Reading a nanobody interface on an antibiotic biosynthesis monooxygenase

Target, an antibiotic biosynthesis monooxygenase from an unclassified Streptomyces: MIIERATFRIRAGEDDAFQGSFREAVRVISDADGLRSVRLARGVEHPGTYLALLEWDSVDDHMRFRSSEYFETWAGLLRPHYAAAPDAEHYAVVVETHPSERHDA

Starting nanobody (VHH): QVQLQESGGGLVQTGGSLRLSCKASGRTSSIYFNAWSRQAPGKQREFVASILKSDGGAYYSGSVKGRFTVSRDNAKETVYLQMNDLKPEDSAVYYCAAAILNPGDYYDDDFDYWGRGTQVTVSS

The two are predicted to dock like this:
Amino acid sequence: MIIERATFRIRAGEDDAFQGSFREAVRVISDADGLRSVRLARGVEHPGTYLALLEWDSVDDHMRFRSSEYFETWAGLLRPHYAAAPDAEHYAVVVETHPSERHDA
Amino acid sequence: QVQLQESGGGLVQTGGSLRLSCKASGRTSSIYFNAWSRQAPGKQREFVASILKSDGGAYYSGSVKGRFTVSRDNAKETVYLQMNDLKPEDSAVYYCAAAILNPGDYYDDDFDYWGRGTQVTVSS
Repeated sequence: MIIERATFRIRAGEDDAFQGSFREAVRVISDADGLRSVRLARGVEHPGTYLALLEWDSVDDHMRFRSSEYFETWAGLLRPHYAAAPDAEHYAVVVETHPSERHDA
Repeated sequence: QVQLQESGGGLVQTGGSLRLSCKASGRTSSIYFNAWSRQAPGKQREFVASILKSDGGAYYSGSVKGRFTVSRDNAKETVYLQMNDLKPEDSAVYYCAAAILNPGDYYDDDFDYWGRGTQVTVSS
């Protein structure tokens, strides 16, 4: 399990447009082999900054998408909104737990 | 710090075959995948094929799928493009490219390294 972490800095006034473009971009990547999930979060301290977390089976799966003809559509939907080049890296999951259950009785 | 040199281009008749080679030198251990792109005069550069270094997984554009095969000899640091059933619309300068794990490039439509290109001309 690999986490792709991407940080976006978005042009002032383009937050709604970026979020809409991101939803459309998800449709482009959603069928990529090895993609498990996509999450986009907006910064609380810095609302012009966004964090995307994509879970992949492997770095190879992400790079296979990156090397595909579909990549330009994905990147092209997002690129118009950038205030600066995105920063992204891969992280291997080494500890993972799930909440078992709330005990509210 | 990676240099790429294409070879094997030339003139071929419609229906013919060519095999392109791309020799990598320098810090080749950093390469994650290789790609072939092509550009005809007055046209935009277009993706042709790619290959992952680790497992040889390949991807092809729709216009070449079934006719072209990309392969890699890891020991020689050489990537090949076998082009079969060539058509006049395949005429272009073919560029070899290489990508590394580069945080700045995962959201850009470019590659880290490019060769100088080799001309393929398919006559009718």

The site combined a largely helical stretch of the target, from Val59 to Arg79, with strand residues including Glu4, Ala6, Phe8 and Ala88 to His90. The nanobody's CDR1 and CDR2 loops lay against the helical part, while CDR3 also reached the strands. Numbering is sequential along each chain and follows no antibody scheme.

All structures and outcomes here were computed, not measured by experiment. Each candidate carried one or more swaps in the nanobody and was compared with the reference, the best design up to that point.

1. Methionine in place of Leu52, in CDR2, looked like an improvement in predicted binding. Leucine had rested against the target's Met63 and Arg64, and methionine reached Asp60 as well. Its flexible, unbranched chain may have fitted this helical surface more easily. This candidate became the reference.

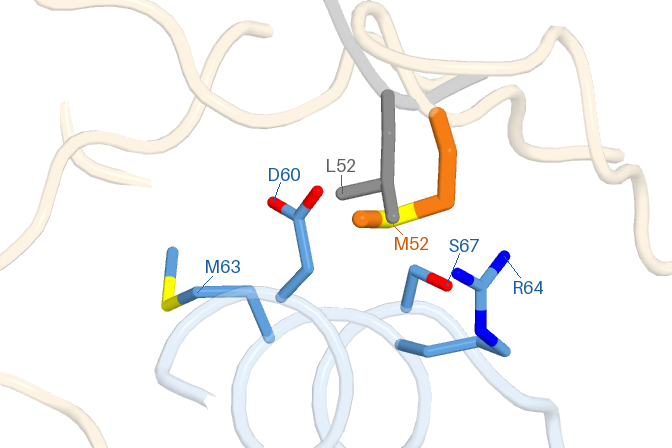
Methionine (new, orange) in place of Leu52 (old, gray), with target Asp60, Met63, Arg64 and Ser67 in blue. The close-ups each come from a single predicted structure, whose polar contacts are dashed; the description keeps to bonds found in a majority of the models.

2. Tryptophan in place of Ile100, in CDR3, was placed far below the reference by the calculation. Isoleucine had hydrogen-bonded to target Arg66 through its backbone, whereas the variant had no reliable binding pose. The large ring may have disturbed the loop.

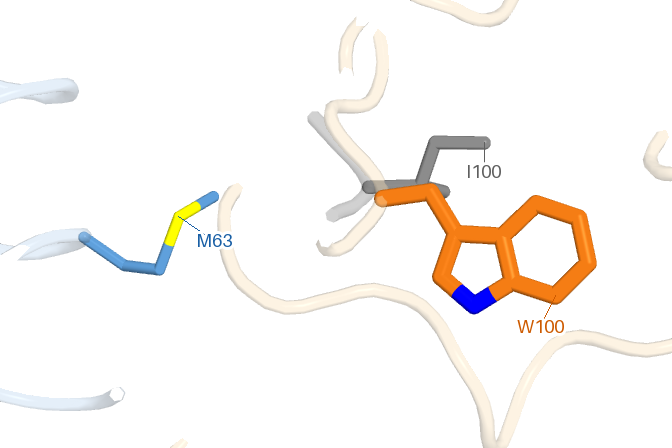
Tryptophan in place of Ile100, with target Met63.

3. With isoleucine in place of Met52, threonine in place of Ala58 (CDR2) and asparagine in place of Asp108 (CDR3), predicted affinity fell sharply. No dependable pose emerged. Ala58 had made no lasting contact, but Met52 had lain against the target helix and Asp108 had formed a salt bridge with target Arg79, which neutral asparagine cannot do. The three effects could not be separated.

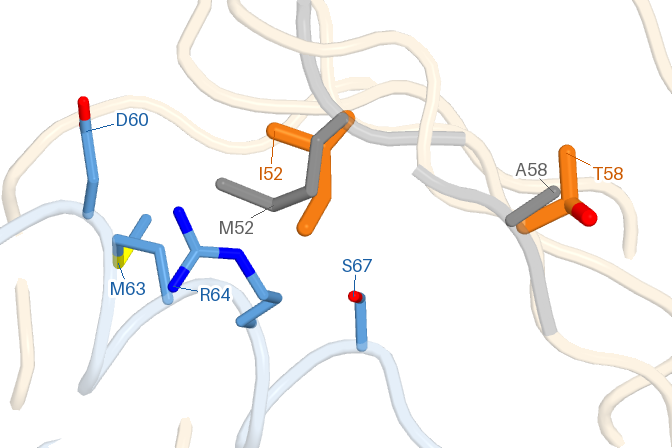
Isoleucine in place of Met52 and threonine in place of Ala58, with target Asp60, Met63, Arg64 and Ser67.

4. The variant with serine in place of Pro103, in CDR3, performed better than the reference in the model. Proline had no stable contact, while serine formed a backbone-to-backbone hydrogen bond with target Ala88. Proline restricts the backbone and lacks an amide hydrogen, so removing it probably helped the loop meet the strand. The swap was kept.

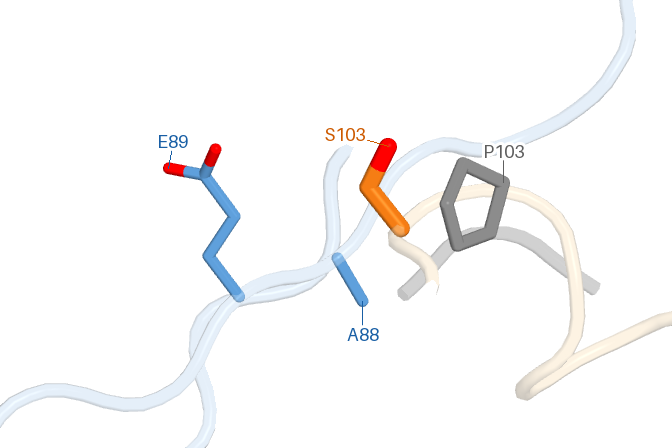
Serine in place of Pro103, with target Ala88 and Glu89.

5. For serine in place of Asn102, tryptophan in place of Asp110 and tyrosine in place of Phe111, all in CDR3, predicted binding was stronger. Ser102 grazed target Ala88 and His90, where asparagine had no steady contact. Trp110 kept the backbone bond to target Arg66 and added packing against Phe71, Glu72, Ala75 and Arg79. Tyr111 exchanged packing on target Arg66 for a hydrogen bond to Glu72, and the bond to Ala88 passed to the binder's Gly104. All three swaps were carried forward, though this comparison could not divide the credit.

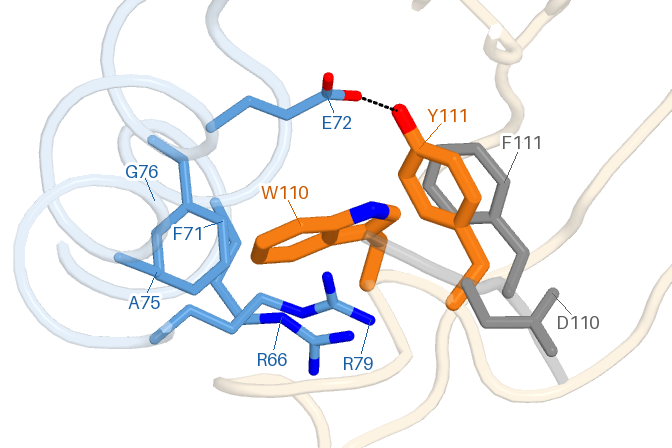
Tryptophan in place of Asp110 and tyrosine in place of Phe111, with target Arg66, Phe71, Glu72, Ala75 and Arg79.

6. Leucine in place of Met52 looked like a large step backward in predicted binding. Both residues touched target Met63 and Arg64, so local contacts did not explain the drop. Farther away, the binder's Gly104 and Tyr106 lost hydrogen bonds to target Ala88 and Glu4, suggesting that this position influenced how CDR3 was seated.

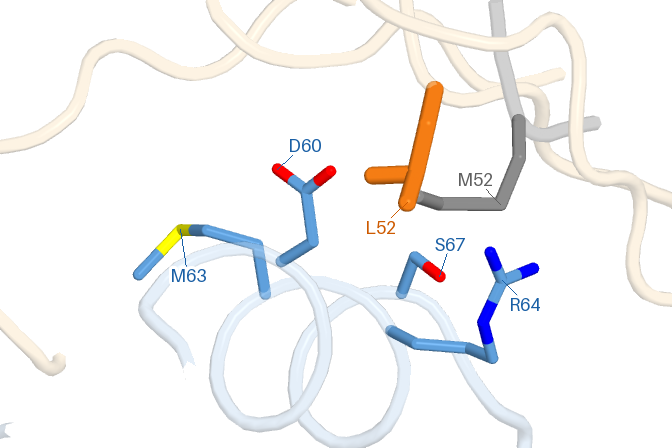
Leucine in place of Met52, with target Asp60, Met63, Arg64 and Ser67.

7. Serine in place of Gly104, in CDR3, was computed to rank below the reference. It hydrogen-bonded to target Arg66 but gave up glycine's backbone bond to Ala88, and the binder's Tyr106 lost its bond to target His90. The loop may have needed glycine's freedom to lie along the strand.

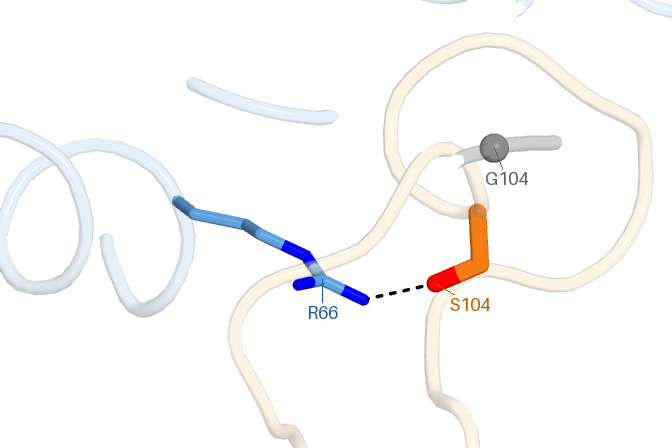
Serine in place of Gly104, with target Arg66 and the old binder superposed on the new pose.

8. With leucine in place of Met52, tyrosine in place of Asp55 (CDR2) and valine in place of Gly104, predicted affinity fell steeply. The model found no trustworthy pose. Asp55 had formed a salt bridge with target Arg64, and Gly104 had bonded to the strand. Leu52 had already been very costly alone, so the share of the other two swaps was unclear.

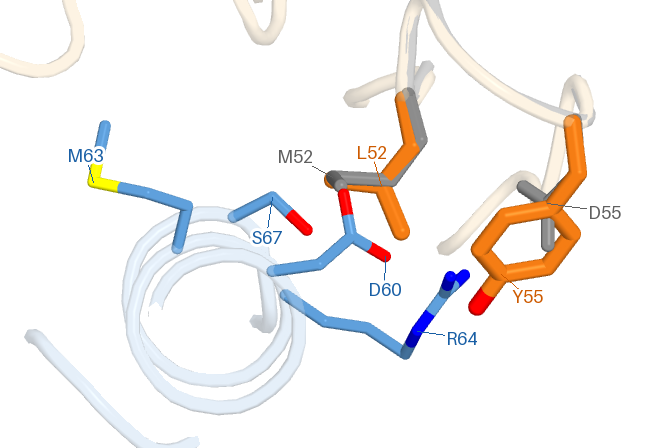
Leucine in place of Met52 and tyrosine in place of Asp55, superposed on the earlier pose, with target Asp60, Met63, Arg64 and Ser67.

9. The variant with glycine in place of Ser103 performed worse in the model. Serine had packed against target Glu89, whereas glycine only brushed Ala88 and Glu89. The binder's Tyr106 also lost its bond to target His90. Removing the side chain may have left the loop too loose.

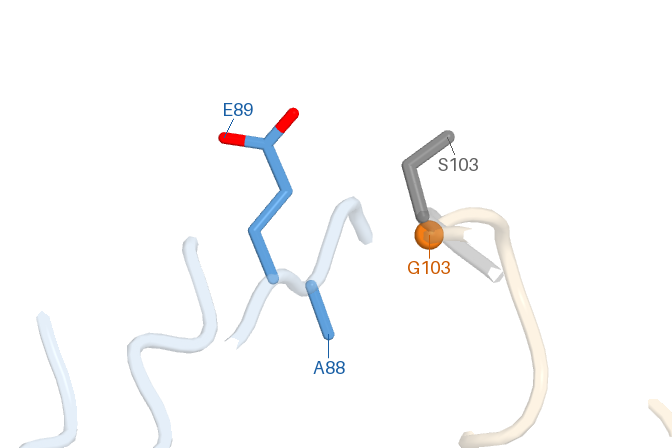
Glycine in place of Ser103, with target Ala88 and Glu89.

10. For glutamine in place of Tyr111, predicted binding was far weaker. Tyrosine had hydrogen-bonded to target Glu72, but glutamine held no lasting contact, and the binder's Ile100 lost its bond to target Arg66. Glutamine can donate hydrogen bonds too, so the ring's reach and rigidity probably mattered.

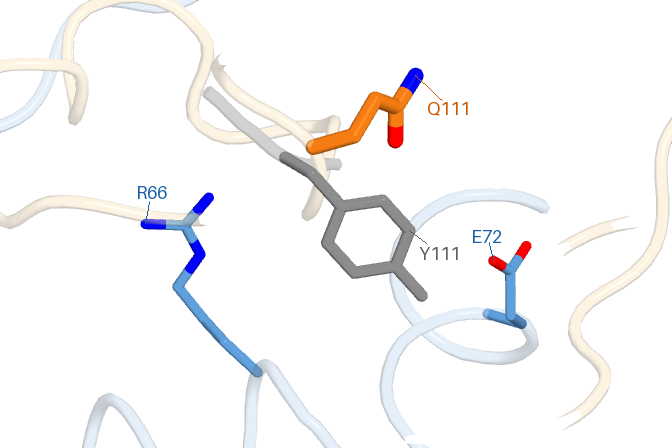
Glutamine in place of Tyr111, with target Arg66 and Glu72.

11. Threonine in place of Asp55 looked like a major setback for predicted binding. It removed the charge that had paired with target Arg64, and no convincing pose remained. That salt bridge may have anchored CDR2.

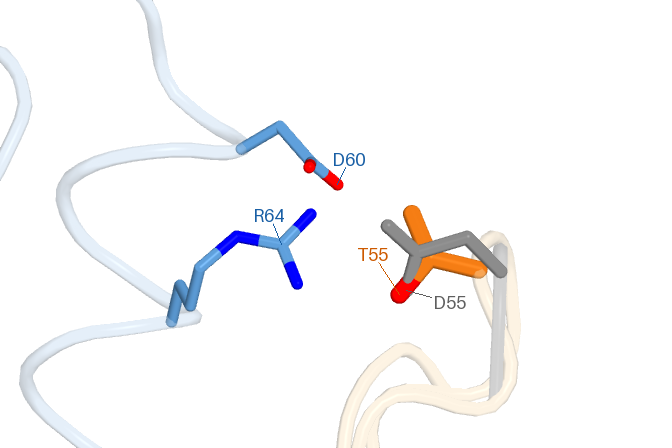
Threonine in place of Asp55, superposed on the earlier pose, with target Asp60 and Arg64.

12. Phenylalanine in place of Tyr111 was placed below the reference by the calculation. Without the hydroxyl, the bond to target Glu72 vanished and the ring only skimmed Arg66. The loss was milder than with glutamine, suggesting that both ring and hydroxyl contributed.

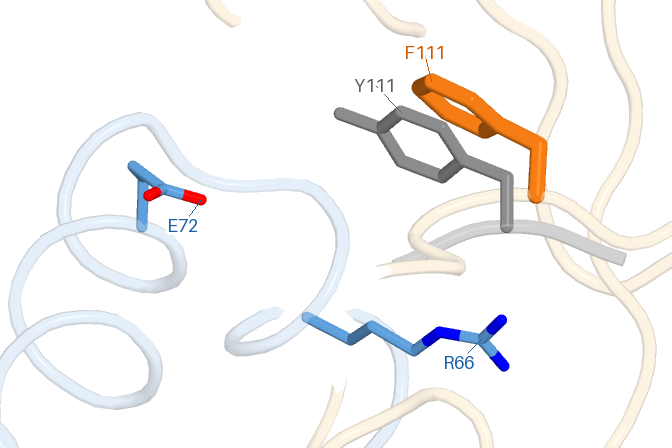
Phenylalanine in place of Tyr111, with target Arg66 and Glu72.

13. With tyrosine in place of Asp55, this time alone, predicted affinity fell sharply. Again there was no reliable pose. Neutral residues both small and large had now fared badly here, which pointed to a need for negative charge opposite target Arg64.

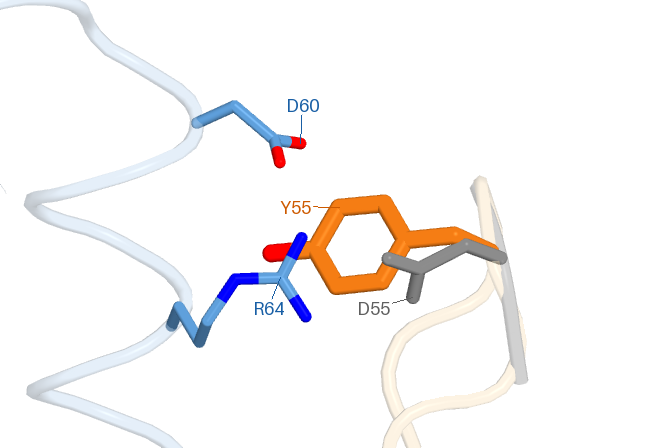
Tyrosine in place of Asp55, superposed on the earlier pose, with target Asp60 and Arg64.

14. The variant with methionine in place of Ser103 performed worse in the model. Serine's packing on target Glu89 gave way to a backbone bond with Ala88, while the binder's Gly104 lost its own bond there. The longer side chain may have shifted the loop along the strand.

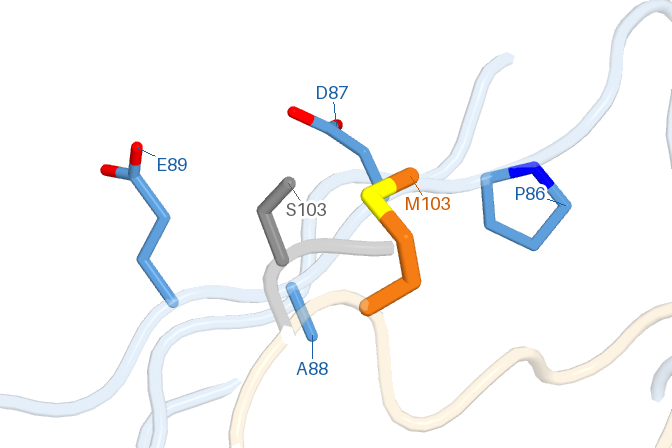
Methionine in place of Ser103, with target Pro86, Asp87, Ala88 and Glu89.

15. For leucine in place of Ser102, predicted binding was much weaker. Serine had lightly touched target Ala88 and His90, and leucine merely grazed Arg66. The binder's Gly104 and Tyr106 lost their bonds to target Ala88 and His90, so position 102 probably mattered through loop shape.

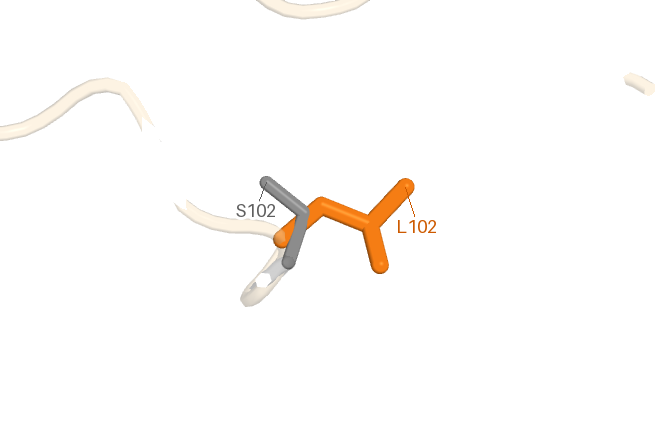
Leucine in place of Ser102, with no target residue close enough to be drawn.

16. Tryptophan in place of Tyr106, in CDR3, looked like a step backward in predicted binding. Both rings packed against target His62, Arg66, Phe71, Ala88 and His90. Tryptophan added packing on target Glu4 and Glu89 but lost tyrosine's hydrogen bonds to Glu4 and His90. The extra surface apparently did not make up for them.

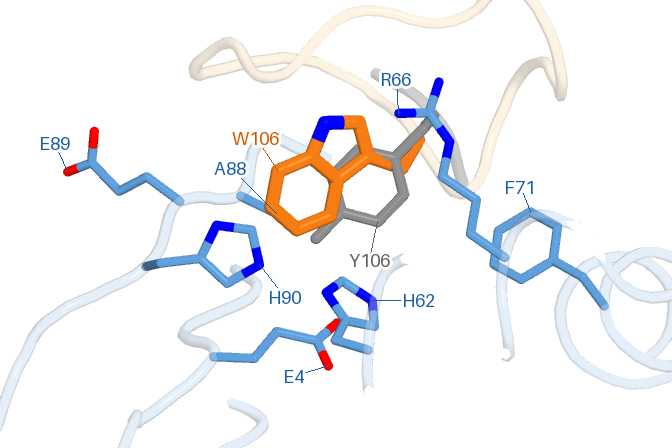
Tryptophan in place of Tyr106, with target Glu4, His62, Arg66, Phe71, Ala88, Glu89 and His90.

17. Histidine in place of Ser103 was computed to rank below the reference. Like methionine, it gave up the packing on target Glu89 and took over the Ala88 backbone bond from the binder's Gly104. Together with the glycine result, this suggested that a small side chain fitted best.

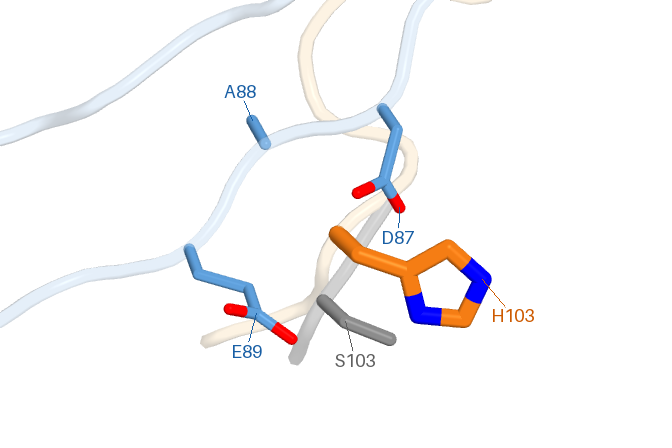
Histidine in place of Ser103, with target Asp87, Ala88 and Glu89.

18. With aspartate in place of Trp110, predicted affinity fell. The backbone bond to target Arg66 survived, but the packing on Phe71, Glu72, Ala75 and Arg79 disappeared, and a negative charge now sat near Glu72. This reversal isolated a benefit of Trp110, probably from both covering the helix and avoiding repulsion.

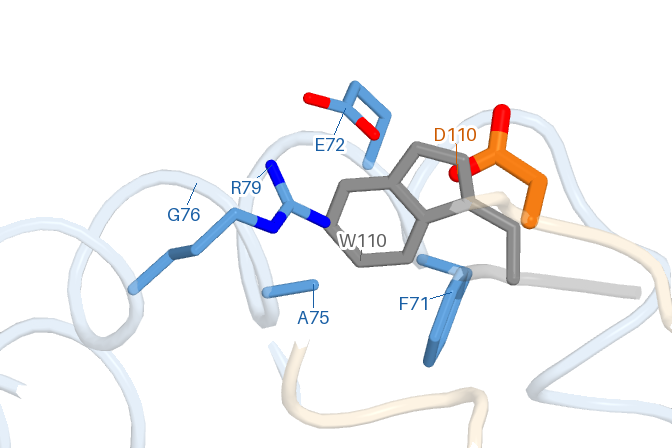
Aspartate in place of Trp110, with target Phe71, Glu72, Ala75, Gly76 and Arg79.

19. The variant with asparagine in place of Leu101, methionine in place of Tyr107 and threonine in place of Trp110, all in CDR3, performed far worse in the model. The pose shifted. Asn101 exchanged packing on target Val59 and His90 for a backbone bond to Arg66. Tyr107 had hydrogen-bonded to target Glu4 and Tyr82 and nestled among Ala6, Phe8, Trp74, Ala75 and Pro86, whereas methionine reached only Arg79 and Ala85. Thr110 retained just target Arg66 and Phe71. Lost packing was a plausible cause, but no single swap could be blamed.

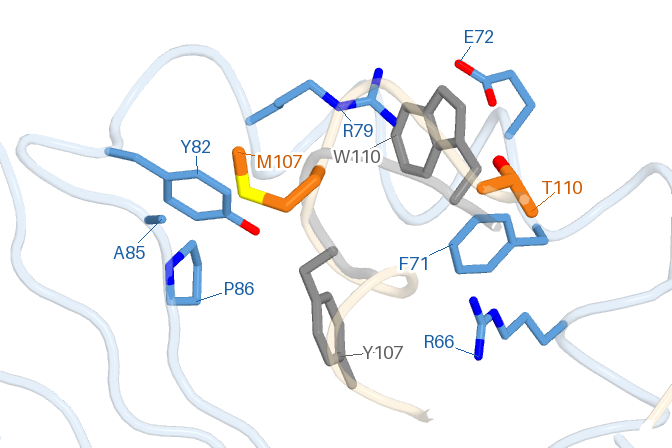
Methionine in place of Tyr107 and threonine in place of Trp110, with target Arg66, Phe71, Glu72, Arg79, Tyr82, Ala85 and Pro86.

The best design overall was candidate 5, which carried Met52, Ser102, Ser103, Trp110 and Tyr111. It was predicted to bind far better than the starting nanobody, with a confidently modelled interface.

Final nanobody: QVQLQESGGGLVQTGGSLRLSCKASGRTSSIYFNAWSRQAPGKQREFVASIMKSDGGAYYSGSVKGRFTVSRDNAKETVYLQMNDLKPEDSAVYYCAAAILSSGDYYDDWYDYWGRGTQVTVSS

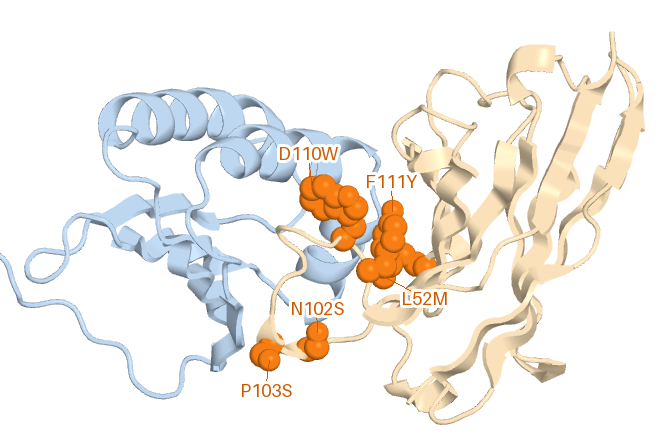
The final complex, with the target in pale blue, the binder in pale orange and side chains that differ from the start as orange spheres.

Along the target's helical surface, the predictions favored flexible methionine at binder position 52 against Met63 and Arg64, and aspartate at 55 to pair with Arg64. They also favored tryptophan at 110 over target Phe71 and Ala75, and tyrosine at 111 bonding to Glu72. Toward the strands, they favored a compact Ser102, Ser103 and Gly104 segment, with a backbone bond to target Ala88, and tyrosine at 106 bonding to target Glu4 and His90. The binder's Leu101, Tyr107 and Asp108 also carried the interface, though none was tested alone.

The changes to avoid, on these predictions, were leucine at binder position 52, loss of charge at 55, added bulk at 100 or 102 to 104, proline or glycine at 103, an acid at 110, and loss of the tyrosine hydroxyl at 106 or 111.